Nanobody variants against ATP synthase subunit F

The target was subunit F of ATP synthase from Lactobacillales, possibly a single domain of it.

Target sequence: MKQYFISDNVHSLTGMKLVGVDGVLIKDQDSFEEAFQAVLERNDIGVLMISPKLIADHQDLVDEVRFNRSTPLIVEMLGPNEYASEQSSIADTIQRAIGISI

Starting nanobody, numbered sequentially along the chain: QWQLVESGGGLVQAGGSLRLSCTASGFTFSRYLFGWYRQTAGNEREWVAFIFRSGTTDYADSVKGRFTISRDNAKNTVYLQMNSLKPEDTAVYYCATLYYEGGRRRSYWGQGTPVTVSS

In silico complex, binder last:
Amino acid sequence: MKQYFISDNVHSLTGMKLVGVDGVLIKDQDSFEEAFQAVLERNDIGVLMISPKLIADHQDLVDEVRFNRSTPLIVEMLGPNEYASEQSSIADTIQRAIGISI
Amino acid sequence: QWQLVESGGGLVQAGGSLRLSCTASGFTFSRYLFGWYRQTAGNEREWVAFIFRSGTTDYADSVKGRFTISRDNAKNTVYLQMNSLKPEDTAVYYCATLYYEGGRRRSYWGQGTPVTVSS
Repeated sequence: MKQYFISDNVHSLTGMKLVGVDGVLIKDQDSFEEAFQAVLERNDIGVLMISPKLIADHQDLVDEVRFNRSTPLIVEMLGPNEYASEQSSIADTIQRAIGISI
Repeated sequence: QWQLVESGGGLVQAGGSLRLSCTASGFTFSRYLFGWYRQTAGNEREWVAFIFRSGTTDYADSVKGRFTISRDNAKNTVYLQMNSLKPEDTAVYYCATLYYEGGRRRSYWGQGTPVTVSS
């Protein structure tokens, strides 16, 4: 099972591709629906990571999958380069994503 | 009336090449992603490749490096160039588009073109 990243930030997408996570850049609402359905119609995606803003903007579509399908697992994820502009939210997101409180 | 018409299938020896075409009509071609799928008897359709409206492409691992999807918006046509064909590539190949309508996931499919790769 592979991982995939849907993002509206080209730098976040590039950073994720450098660590071996494929993905697509979203520029408008039609592009999100296109990418989201493409991922759902593949047999090989187990974890779908989506930028927080895109989840918020498309909550109905995301929730329909979360409630009605076992795969993919949908994870809210910022890219590596987004941390500086959302410092407090990023810290909370990292702790949730890695499941660690030191 | 939406139509997707696949062509270019046939019989080819292992190691050979084929180019499939999918011509669309009845809708605005440039606004949609397109995909190729394939199906063998008794199995579910297997995803092969996508081309997004931006021109970005994705491929199944089984065909990476051998198959190339492309689109020509002026001709309303999607292509699948299949090189280094193997007997395992024998299937009926379908062109499809995927979209949302009224918040529901929809798909539209061609009738398929058979491809046979002999050993």

All structures, and every gain, loss or tie described here, were estimated by computation rather than measured.

1. The variant Y32H, R105S, R106E scored far below its parent, the starting nanobody, and was dropped. In the parent's CDR3 loop, Arg105 lay against target Gln37 and Leu40 and formed a salt bridge with Glu64, while the backbone of binder Arg106 hydrogen-bonded to Gln37. Tyr32 in CDR1 only grazed target Glu34. The variant could not be placed reliably. Removing two positive charges and adding a negative one near an acidic surface may have hurt, as may serine's short reach.

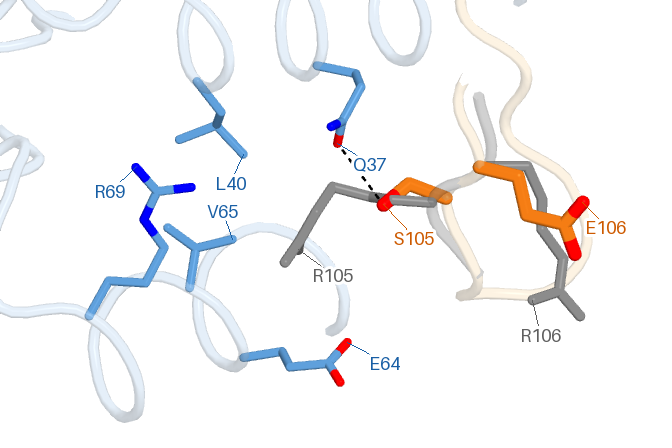
R105S and R106E near target Gln37, Leu40, Glu64 and Arg69, with old side chains in gray, new ones in orange and target residues in blue. These views use one predicted model apiece and draw its polar contacts as dashes; some don't hold up in repeat predictions, and the text doesn't count them.

2. R31Y with Y100N was disfavored by the calculation, and the parent stayed. Arg31 in CDR1 had no steady partner, whereas the ring of Tyr100 in CDR3 rested on target Glu33, Gln37 and Leu61. No dependable pose emerged for the variant. Small, polar asparagine probably could not cover the same surface, although the two edits were not separated.

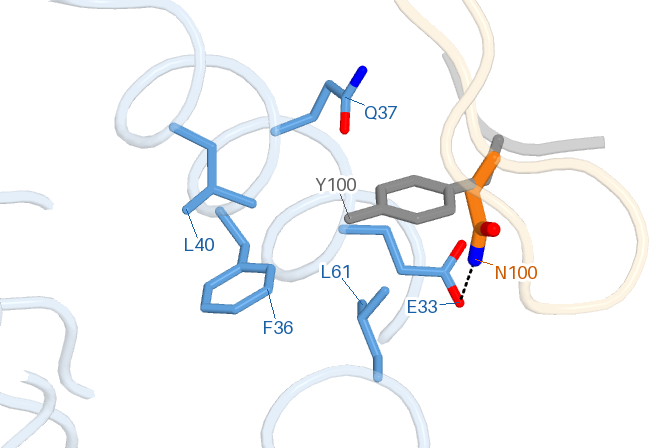
Y100N beside target Glu33, Phe36, Gln37 and Leu61.

3. Together, R31N, F50M and Y99T scored about level with the parent and were not kept. In CDR2, Phe50 had touched target Ala38 and Arg42, and methionine retained only Ala38. Binder positions 31 and 99 remained marginal. As the pose shifted, binder Leu33 gained Ala38, Phe52 exchanged Glu34 and Ala38 for Ala35, and Tyr37 traded a hydrogen bond to the target Glu41 backbone for packing against that residue. The gains and losses apparently balanced.

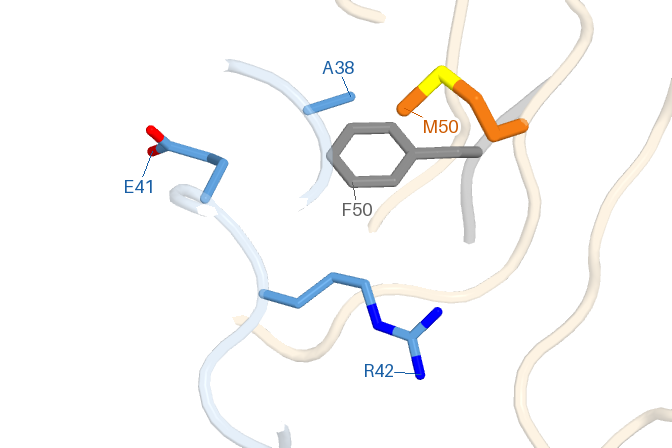
F50M with target Ala38, Glu41 and Arg42.

4. The pair Y100S and R105K scored below the parent and was set aside. Serine removed the binder ring that had covered target Glu33, Gln37 and Leu61. Lysine preserved the charge that had paired with target Glu64, but lacked arginine's flat guanidinium group. With the variant's placement uncertain, its resemblance to variant 2 only suggested that losing Tyr100 was costly.

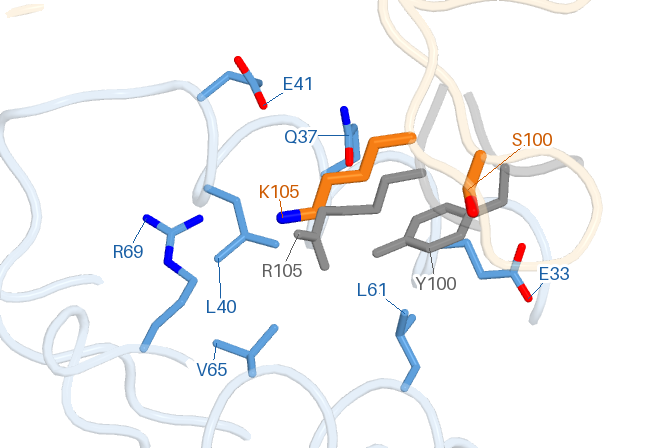
Y100S and R105K among target Glu33, Gln37, Leu40 and Leu61.

5. The calculation disfavored F52H with R53H, both in CDR2, and neither was retained. Binder Phe52 had contacted target Val24, Glu34 and Ala38, while His52 reached only Ala35. Binder Arg53 had formed salt bridges with target Asp28 and Asp30, while His53 touched and hydrogen-bonded to Ser31 instead. Histidine is more polar than phenylalanine and mostly uncharged at neutral pH, so it plausibly replaced neither residue well.

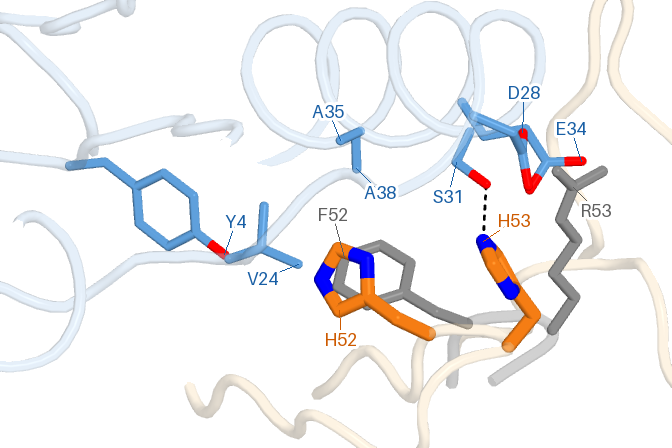
F52H and R53H near target Val24, Asp28, Ser31, Glu34 and Ala35.

6. F50P alone scored far below the parent, which remained in place. The edit removed the binder ring lying against target Ala38 and Arg42, and no trustworthy pose was found. Since methionine had been tolerated here in variant 3, loss of aromaticity seemed an insufficient explanation. Proline restricts the backbone and lacks an amide hydrogen, and it may have distorted the strand leading into the CDR2 loop.

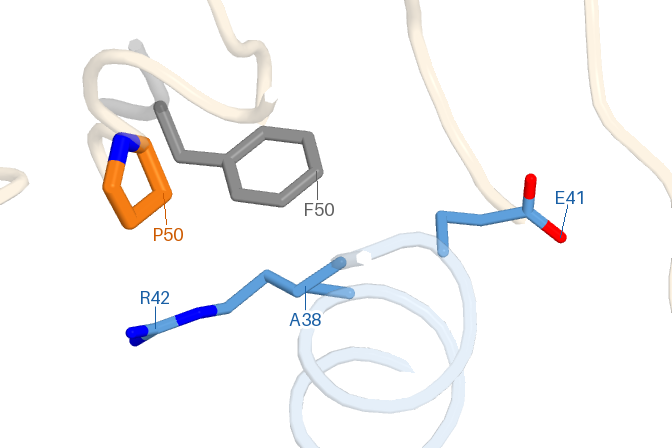
F50P opposite target Ala38, Glu41 and Arg42.

7. The combination D58Y, L98Y, Y99Q was strongly disfavored and discarded. Asp58 in CDR2 had hydrogen-bonded to target Tyr4 and paired with Arg42. In CDR3, Leu98 had rested on target Gln37 and Glu41, and Tyr99 had brushed Gln37. Tyrosine at 58 could not preserve the salt bridge, a plausible cost, but three simultaneous edits and an unresolved pose left the cause open.

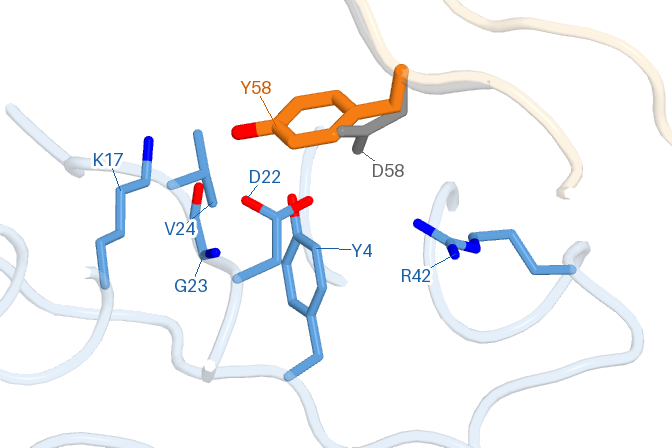
D58Y, with the variant laid onto the parent's pose, near target Tyr4, Asp22 and Arg42.

8. Y32L with L98V also scored far below the parent and went no further. Binder Tyr32 had scarcely met the target, whereas Leu98 had spanned target Gln37 and Glu41, a helical turn apart. Valine is shorter and branches next to the backbone, so it may have fallen short of that helix. The modelled complex was too uncertain to confirm this.

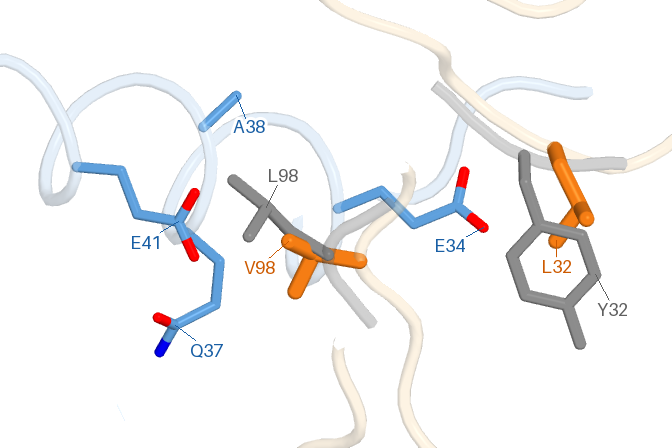
Y32L and L98V with target Glu34, Gln37, Ala38 and Glu41.

9. The single edit D58E was favored by the calculation, and this variant became the parent. Like aspartate, binder Glu58 hydrogen-bonded to target Tyr4 and formed a salt bridge with Arg42. It also packed against Tyr4 and no longer sat close to the like charge of target Asp22. Elsewhere, binder Arg53 gained a hydrogen bond to the target Asp30 backbone. The extra methylene apparently let the same charge sit more comfortably in this pose.

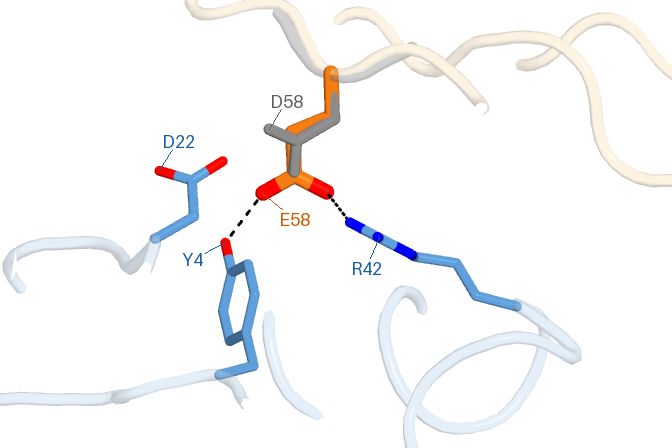
D58E among target Tyr4, Asp22 and Arg42.

10. F52L, L98Y and R105L together scored above the parent and were carried forward. The pose shifted, and binder Leu52 met target Val24 and Asp30 where phenylalanine had met Glu34 and Ala38. Binder Tyr98 added Glu34 and Ala38 to the Gln37 and Glu41 contacts of leucine. Leu105 gave up arginine's salt bridge with target Glu64, escaped the like charge of Arg69, and settled against Glu33, Phe36, Gln37 and Leu61. Binder Leu33 gained a backbone hydrogen bond to Glu34 and contact with Ala35 and Ala38, while binder Tyr37 lost its hydrogen bond to Glu41. Broader packing along the helix probably outweighed the losses, though no edit could be credited alone. L98Y had also appeared in variant 7, so that result had not ruled it out.

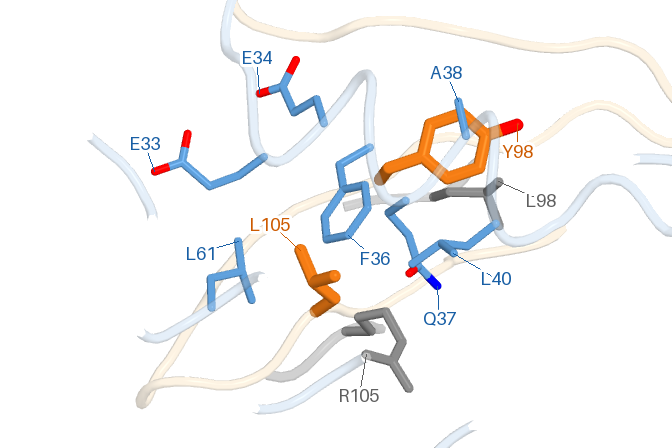
L98Y and R105L along target Glu33, Glu34, Phe36, Gln37, Ala38 and Leu61.

11. The calculation strongly disfavored S54G with T56I, leaving the parent unchanged. Ser54 in CDR2 had touched target Lys27 and Gln29 and hydrogen-bonded to Asp30 through both backbone and side chain. Binder Thr56 had only skimmed target Val24, Leu25 and Lys27. The variant had no well-defined pose, but glycine necessarily removed the serine hydroxyl and may have loosened the turn.

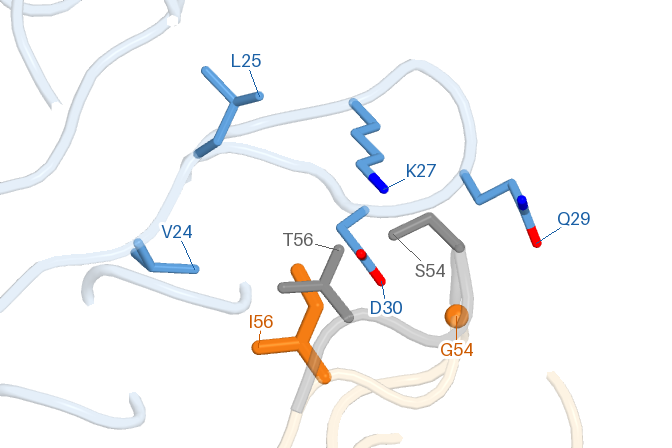
S54G and T56I beside target Val24, Leu25, Lys27, Gln29 and Asp30.

12. With E58Y and L105Y, the variant scored far below the parent and was dropped. In the parent's shifted pose, binder Glu58 paired with target Lys17 and touched Val24, although it lay near Asp22. Binder Leu105 fitted against a patch that included target Phe36 and Leu61. The edits removed a charge at one site and may have crowded the other, but no reliable structure distinguished these effects.

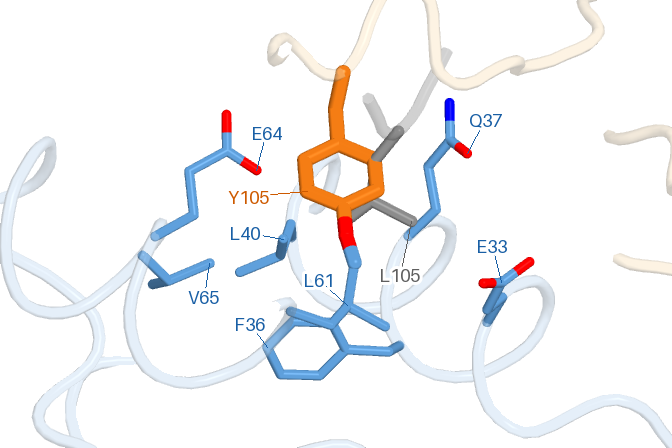
L105Y facing target Glu33, Phe36, Gln37 and Leu61.

13. The set Y32F, Y100R, L105N was heavily disfavored and was not adopted. Binder Tyr32 had made only glancing contact, but Tyr100 and Leu105 had jointly covered target Glu33 and Leu61, with Leu105 also reaching Phe36 and Gln37. The variant's position on the target was unresolved. A charged arginine and a short, polar asparagine probably suited this partly hydrophobic patch poorly.

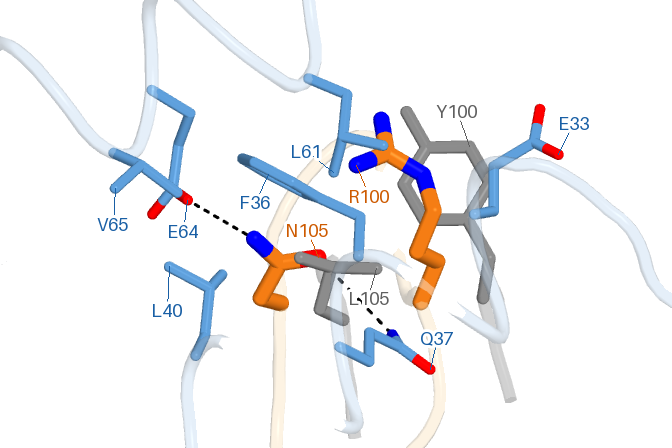
Y100R and L105N near target Glu33, Phe36, Gln37 and Leu61.

14. Y32R with F50L scored above the parent and replaced it. Where binder Tyr32 had grazed target Glu34, arginine formed a salt bridge with it. Binder Leu50 lay against target Ala38, whereas phenylalanine had by then been touching Val24. Binder Arg53 lost its own salt bridge to Glu34 and gained contact with Gln29, while Leu33 lost Ala38 and Tyr98 lost Glu41. Either the new charge pairing or leucine's fit against the small alanine could have supplied the gain.

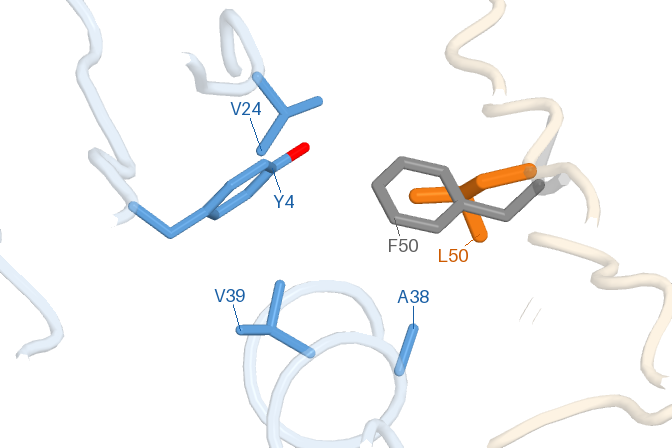
F50L with target Tyr4, Val24, Ala38 and Val39.

15. The variant T56Y, Y98N, R106H scored far below the parent and was set aside. Binder Tyr56 engaged more than threonine had, touching target Val24 and Leu25 and hydrogen-bonding to Lys17 and the Gly23 backbone. Binder Asn98 gained a hydrogen bond to the target Glu34 backbone but lost Ala38, and His106 lacked even arginine's slight contact with Gln37. The backbone hydrogen bond from binder Leu33 to Glu34 also disappeared. The new polar contacts evidently did not compensate for the other changes.

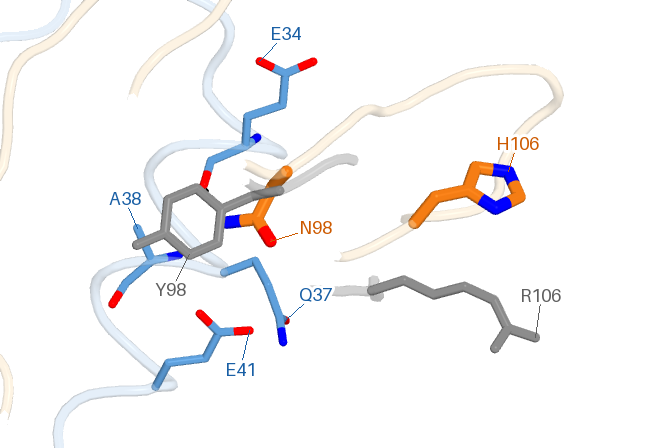
Y98N and R106H along target Glu34, Gln37, Ala38 and Glu41.

16. On its own, Y98N was strongly disfavored, so the parent kept tyrosine. Asparagine again touched target Glu34 and Gln37 and bonded to the Glu34 backbone without reaching Ala38. Binder Leu33 and Arg53 lost their backbone hydrogen bonds to target Glu34 and Asp30, respectively, and binder Glu44 lost its packing against Asn43. This edit could thus have accounted for the previous result. The large ring probably filled space along the helix and steadied the neighboring loops.

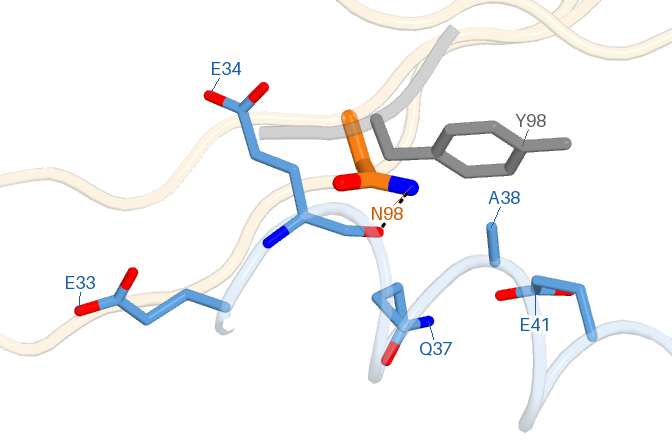
Y98N beside target Glu34, Gln37 and Ala38.

17. L33V, S54G and Y98F together scored below the parent and were not kept. Binder Val33 preserved the backbone hydrogen bond to target Glu34 but no longer reached Ala35. Gly54 kept its backbone bond to target Asp30 while losing the side-chain bond and the contacts with Lys27 and Gln29. Binder Phe98 retained all of tyrosine's packing and added target Glu41. The two shortened side chains therefore seemed the likelier cause, although a role for the tyrosine hydroxyl was not excluded.

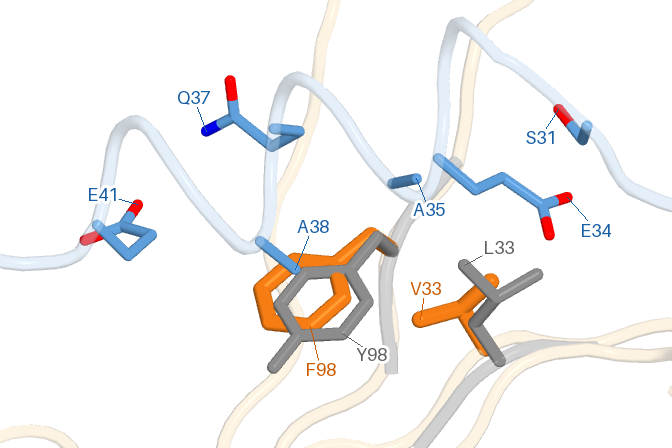
L33V and Y98F near target Glu34, Ala35, Gln37, Ala38 and Glu41.

18. The calculation favored R31K with T56I, and both edits were kept. Binder Lys31, like arginine before it, hardly touched target Glu34. Ile56 turned threonine's glancing approach into packing against target Leu25 and Lys27, plausibly because a larger nonpolar side chain suited leucine and the hydrocarbon stem of lysine. The contacts pointed to T56I, though it was not tested alone. Its presence here also made S54G the likelier liability in variant 11.

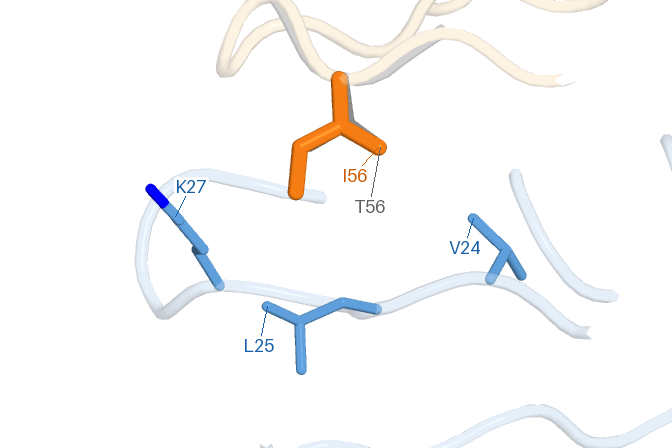
T56I against target Val24, Leu25 and Lys27.

Variant 18 was the best design overall and scored far above the starting nanobody, with a confidently predicted interface. It carried R31K, Y32R, F50L, F52L, T56I, D58E, L98Y and R105L.

Final sequence: QWQLVESGGGLVQAGGSLRLSCTASGFTFSKRLFGWYRQTAGNEREWVALILRSGITEYADSVKGRFTISRDNAKNTVYLQMNSLKPEDTAVYYCATYYYEGGRLRSYWGQGTPVTVSS

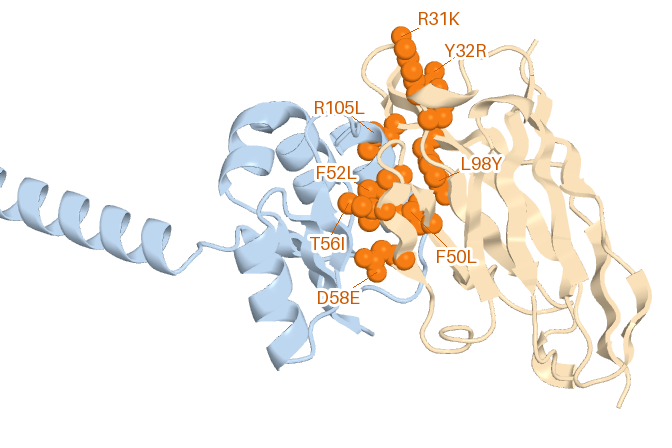
The whole final complex, with the target in pale blue, the binder in pale orange and side chains that differ from the start as orange spheres.

Against this target, the predictions favored a binder that covered the helical face from Glu33 to Glu41 with aromatic and aliphatic side chains. The clearest case was a large ring at binder position 98. Combined edits also supported Leu33 against target Ala35, Leu50 against Ala38, and Tyr100 with Leu105 over the patch around Leu61. Along target residues 24 to 30, the favored CDR2 had nonpolar side chains at 52 and 56, arginine at 53 and a hydrogen-bonding serine at 54. Charges in the best design had nearby partners: binder Arg32 with target Glu34, Glu58 with Lys17, and the unedited framework residues Asp61 and Lys64 with Lys2 and Asp22.

The predictions disfavored proline at binder position 50 and asparagine at 98, each tested alone. With less certain attribution, they also disfavored small polar residues at 100 or 105, arginine at 100, glycine at 54, histidines at 52 and 53, and tyrosine at 58 or 105. Overall, they favored side chains sized to the surface, and an added hydrogen bond did not make up for losing the ring that lay along the helix.